Q: The target is a bromodomain-containing protein. What is its site like, given these sequences?

Target: MYSSYEYSYPHSKEQQPIDPEQLFMTLKNILQQVKSHAAAWPFQKPVDKCEAPDYYDHIKFPMDLKSMQDRLKNRYYVHKRIFTADMTRIFSNCRAYNDPDTEYYKCANTLEKFLHQKLKEFKLLD

Starting minibinder, 85 residues: EEEINTEGFTPEEAEELLEMHLRFLKRRKKNLKAYYEKEKRRIRREGGSDARQQLRELDREYRLKKRDNRRMRRIVRRALRKLRQ

A: The target offers a nonpolar patch around Ala38, Ala39 and Trp41, along with acidic Asp48, Glu51 and Glu103. The binder meets it mainly through an opening loop and its first helix. All structures and outcomes here are computed, with none measured experimentally.

Q: What happens with methionine in place of the binder's Phe24, aspartate in place of Tyr35 and tyrosine in place of Asp68?

A: The variant is predicted to impair binding severely. First-helix Phe24 had rested against target Trp41, Glu51 and Tyr104, so losing its ring may matter, but no reliable pose emerges.

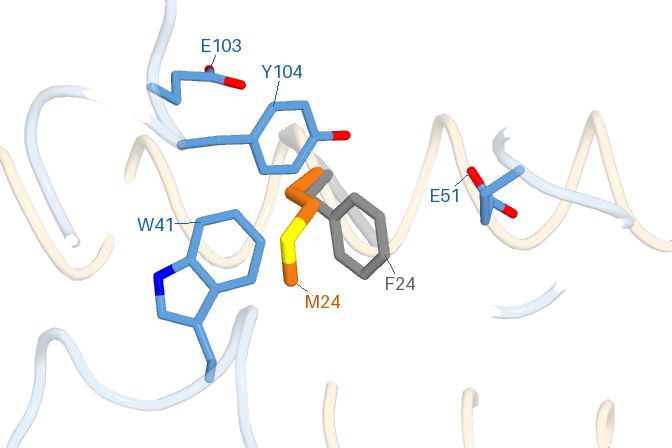
Methionine in place of Phe24 near target Trp41 and Tyr104, with the old side chain gray, the new orange and target residues blue. Throughout, dashed lines are the polar contacts of just the one model drawn; only those that persist from model to model count as bonds in the text.

Q: And leucine in place of Ile4, methionine in place of Leu17 and lysine in place of Tyr35?

A: This comes out far behind in the prediction. The original residues covered target Ala38, Ala39 and Cys50; their replacements cannot be placed confidently.

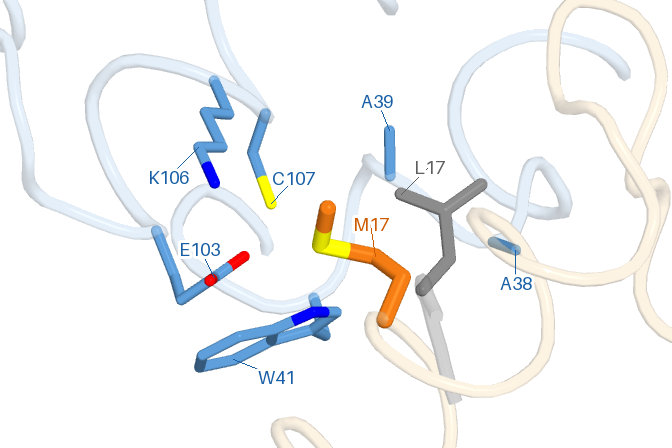
Methionine in place of Leu17, near target Ala38 and Ala39.

Q: Leucine in place of Ile4, with tyrosine in place of both Arg23 and Phe24?

A: It underperforms badly in silico. Tyrosine cannot reproduce Arg23's salt bridge to target Glu103, though an uncertain pose leaves the cause open.

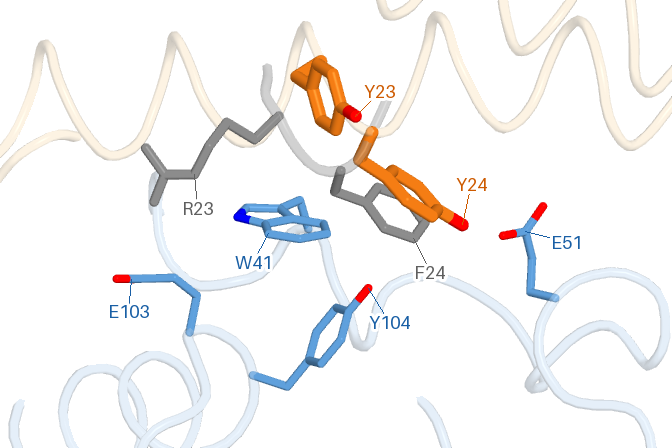
Tyrosines in place of Arg23 and Phe24, near target Trp41 and Glu103.

Q: Aspartate in place of Asn5, arginine in place of His21 and glutamine in place of Arg28?

A: These are expected to hurt greatly. The originals touched target Ser36, Trp41 and the Asp48/Glu51 pair, respectively, and the variant finds no convincing fit.

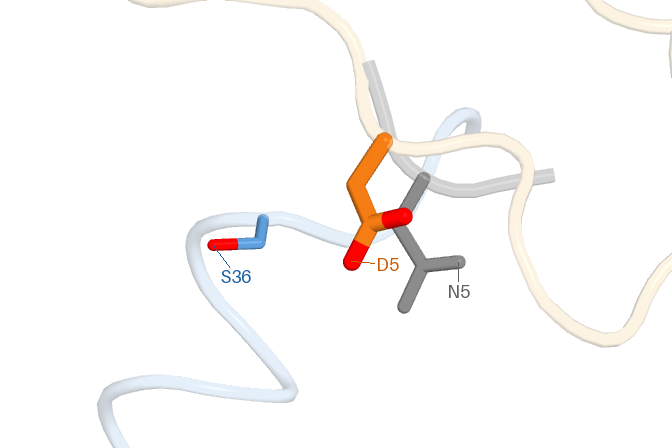
Aspartate in place of Asn5, beside target Ser36.

Q: What about tryptophan in place of Phe24?

A: It is predicted to improve binding and becomes the current lead. The larger ring keeps the packing against target Trp41, Glu51 and Tyr104 and adds a hydrogen bond to Tyr104, while binder Met20 gains contact with Trp41. Fuller packing plausibly contributes.

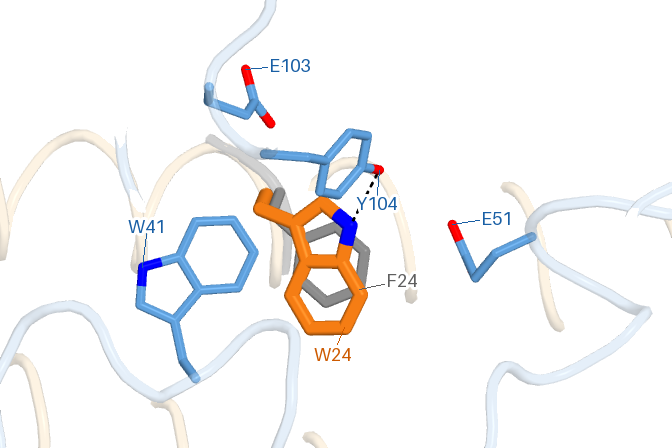
Tryptophan in place of Phe24, among target Trp41, Glu51 and Tyr104.

Q: On that lead, glutamine in place of Arg28?

A: The variant falls far behind in the prediction. No dependable pose remains, probably because neutral glutamine cannot supply the salt bridges from the first helix to target Asp48 and Glu51.

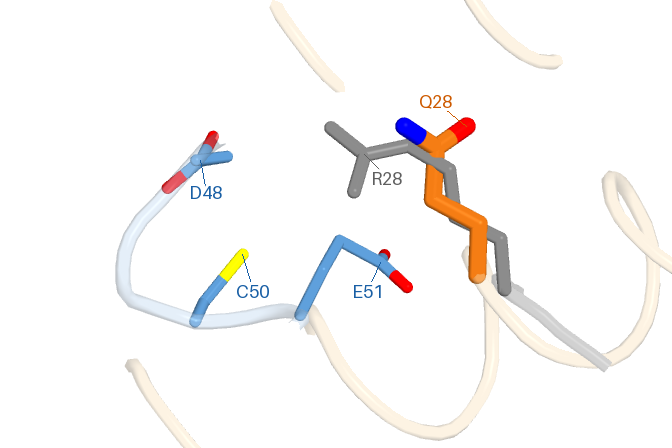
Glutamine in place of Arg28, near target Asp48 and Glu51.

Q: Serine in place of Trp24?

A: This is expected to hurt substantially. Serine still touches target Trp41 but loses Glu51 and Tyr104, and binder Arg28 and Asn31 each lose a polar link. The bulky ring seems to support its neighbours.

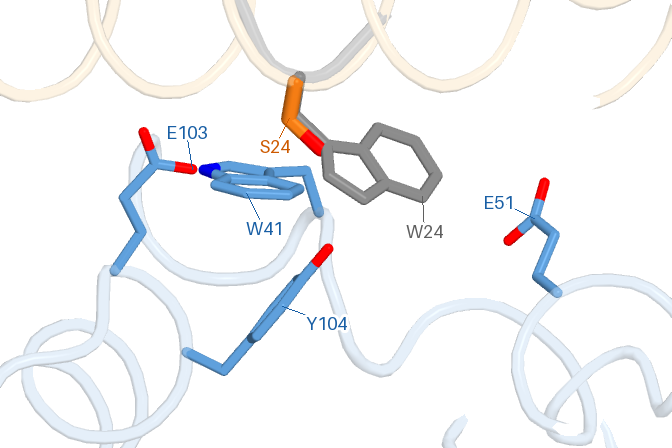
Serine in place of Trp24, near target Trp41 and Tyr104.

Q: Histidine in place of Ile4, tryptophan in place of Glu7 and arginine in place of Asn31?

A: Together they underperform heavily in silico. Ile4 had touched target Ala38 and Asn31 had hydrogen-bonded to Glu51, but the new arrangement is too uncertain to interpret.

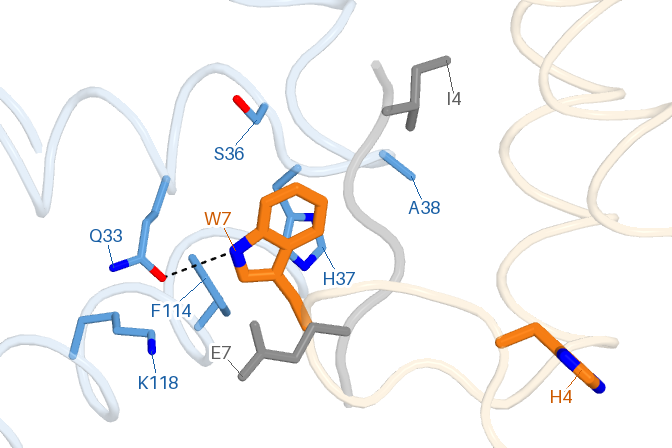
Histidine in place of Ile4 and tryptophan in place of Glu7, near target Ala38 and Phe114.

Q: Lysine in place of Glu3, tyrosine in place of Met20 and aspartate in place of Asn31?

A: Binding is predicted to be severely impaired. Aspartate might repel target Glu51, Asn31's former partner, although there is no trustworthy pose to check.

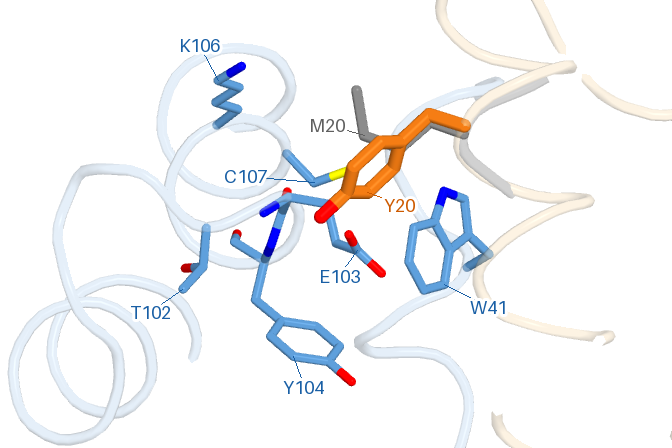
Tyrosine in place of Met20, near target Trp41 and Glu103.

Q: Tryptophan in place of Asn5, methionine in place of Leu17 and tyrosine in place of Leu32?

A: The prediction puts this far behind. Tryptophan adds contact with target Gln33, and methionine with Ala39 and Cys107. However, binder Arg28 loses its bridge to Asp48, and binder Met20 and Trp24 lose some packing, which may outweigh the additions.

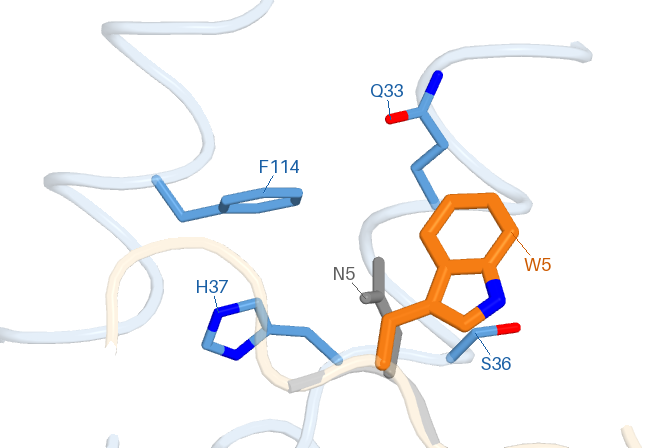
Tryptophan in place of Asn5, near target Gln33 and Ser36.

Q: Asparagine in place of His21?

A: It comes out about level in the prediction and is not kept. Either side chain lies against target Trp41, suggesting that this contact does not require a ring.

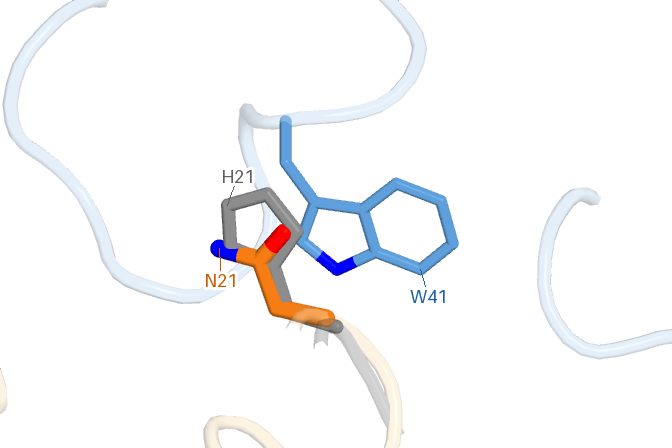
Asparagine in place of His21, beside target Trp41.

Q: Glutamine in place of Glu7, tyrosine in place of Arg28 and methionine in place of Leu32?

A: The variant underperforms in silico. Tyrosine hydrogen-bonds to target Asp48, probably a poor exchange for arginine's salt bridges, and methionine only grazes Cys50, where leucine had packed.

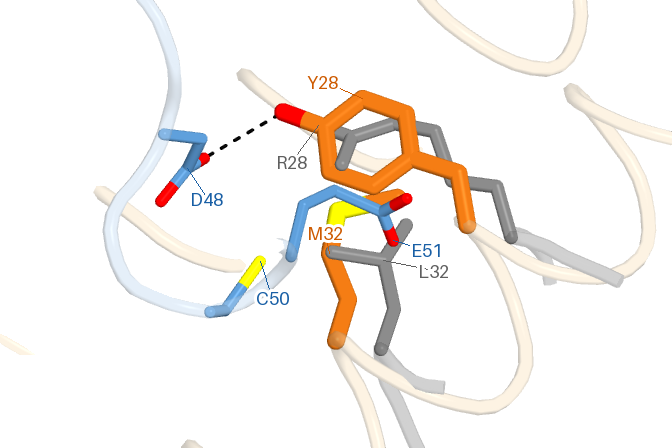
Tyrosine in place of Arg28 and methionine in place of Leu32, near target Asp48, Cys50 and Glu51.

Q: Glutamine in place of Arg27?

A: That is expected to hurt. The position loses its salt bridge to target Glu103; binder Arg23 forms one instead, apparently without making up the difference.

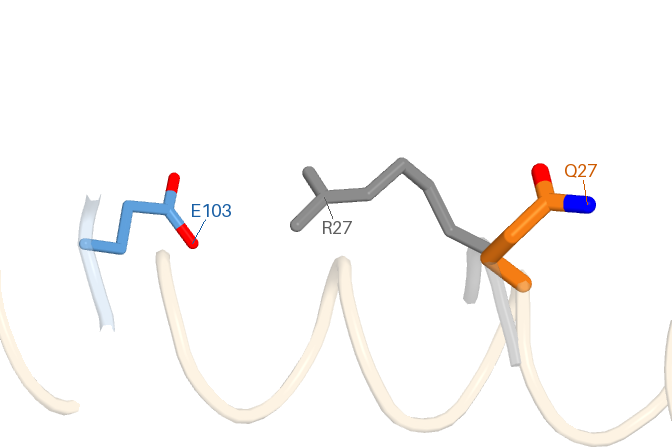
Glutamine in place of Arg27, near target Glu103.

Q: Proline in place of Glu7, glutamine in place of Arg28 and asparagine in place of Asp68?

A: This is predicted to impair binding greatly, and the pose is unresolved. The Arg28 substitution was already damaging alone, and second-helix position 68 also loses the charge that paired with target Lys45.

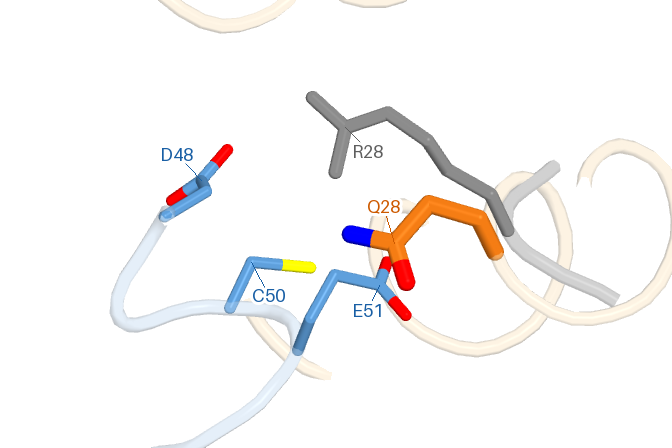
Glutamine in place of Arg28, near target Asp48 and Glu51.

Q: Aspartate in place of Asn5, phenylalanine in place of Met20 and arginine in place of His21?

A: It underperforms by a wide margin in silico. All three positions keep their partners. Binder Arg27 loses its bridge to target Glu103, but the contacts do not fully explain so large a drop.

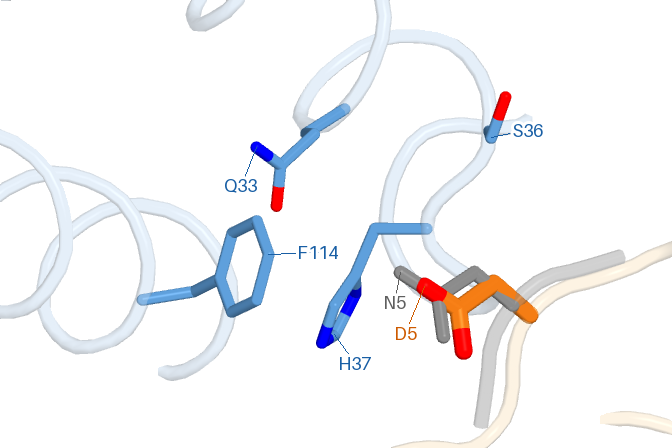
Aspartate in place of Asn5, near target Ser36 and His37.

Q: Valine in place of Ile4, phenylalanine in place of Leu17 and isoleucine in place of Lys65?

A: This comes out ahead in the prediction and becomes the current lead. Leucine touched only target Ala38, whereas phenylalanine also reaches Ala39, Lys106, Cys107 and Thr110, and valine stays against Ala38. Broader packing may offset the salt bridges lost from binder positions 27 and 65, though no substitution is isolated.

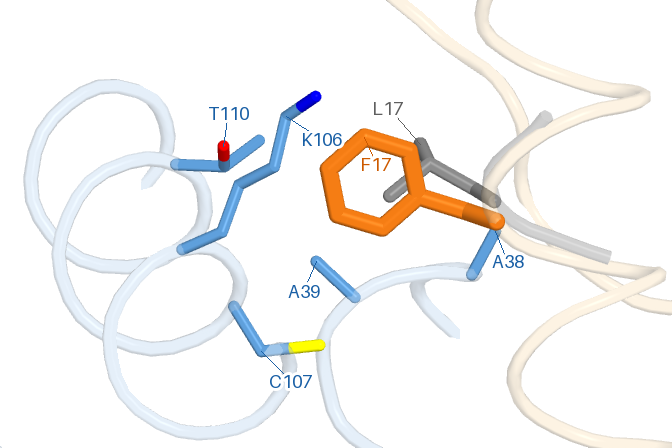
Phenylalanine in place of Leu17, among target Ala38, Cys107 and Thr110.

Q: Valine in place of Phe9, serine in place of Met20 and lysine in place of Ile65?

A: The variant outperforms the current lead in silico and replaces it. Lysine restores the second helix's bridge to target Asp48, and binder Trp24 and Arg28 regain packing against Glu51. That may compensate for the smaller residues' reduced contact and the loss of Trp24's hydrogen bond.

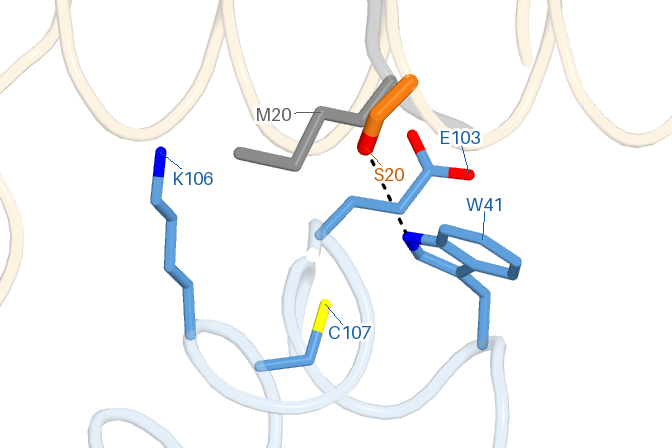
Serine in place of Met20, near target Trp41 and Glu103.

Q: Phenylalanine in place of Glu7, histidine in place of Arg28 and leucine in place of Asp68?

A: These are expected to hurt severely. Histidine hydrogen-bonds to target Glu51, but salt bridges to target Lys118, Asp48, Glu51 and Lys45 disappear, a likely cause.

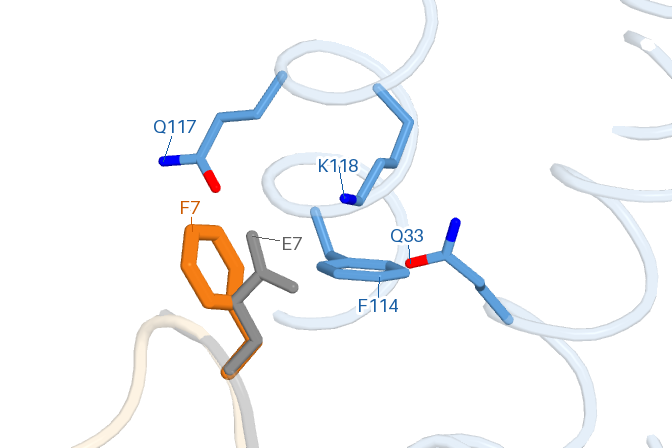
Phenylalanine in place of Glu7, near target Phe114 and Lys118.

Q: Which design is best overall?

A: The one carrying Val4, Val9, Phe17, Ser20 and Trp24, with Lys65 restored, which comes out far ahead of the start in the prediction.

Its sequence: EEEVNTEGVTPEEAEEFLESHLRWLKRRKKNLKAYYEKEKRRIRREGGSDARQQLRELDREYRLKKRDNRRMRRIVRRALRKLRQ

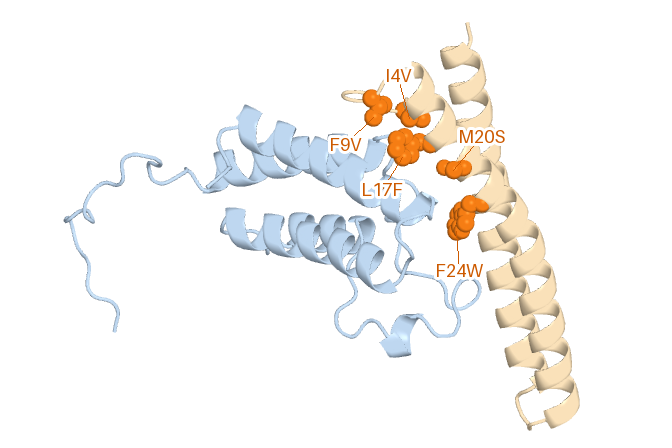
The final complex, with the target pale blue, the binder pale orange and side chains differing from the start as orange spheres.

Q: So what does this target want from a binder?

A: The predictions favor a large aromatic at binder position 24, tryptophan above the others tried, against target Trp41 and Tyr104, and arginine at 28, bridging target Asp48 and Glu51. Single substitutions support both. With less direct evidence, they favor phenylalanine at 17 over target Ala38, Ala39 and Cys107, and binder Lys65, Asp68 and Glu7 opposite target Asp48, Lys45 and Lys118, respectively. The binder's loop also holds target Ser36 and Ala38 through the backbone of Asn5.

They disfavor a small residue at binder position 24 or a neutral one at 28. Removing Arg27's charge also carries a predicted cost, although its bridge is absent from the final design. Extra packing appears most useful when the Trp24 ring and both Arg28 bridges stay in place.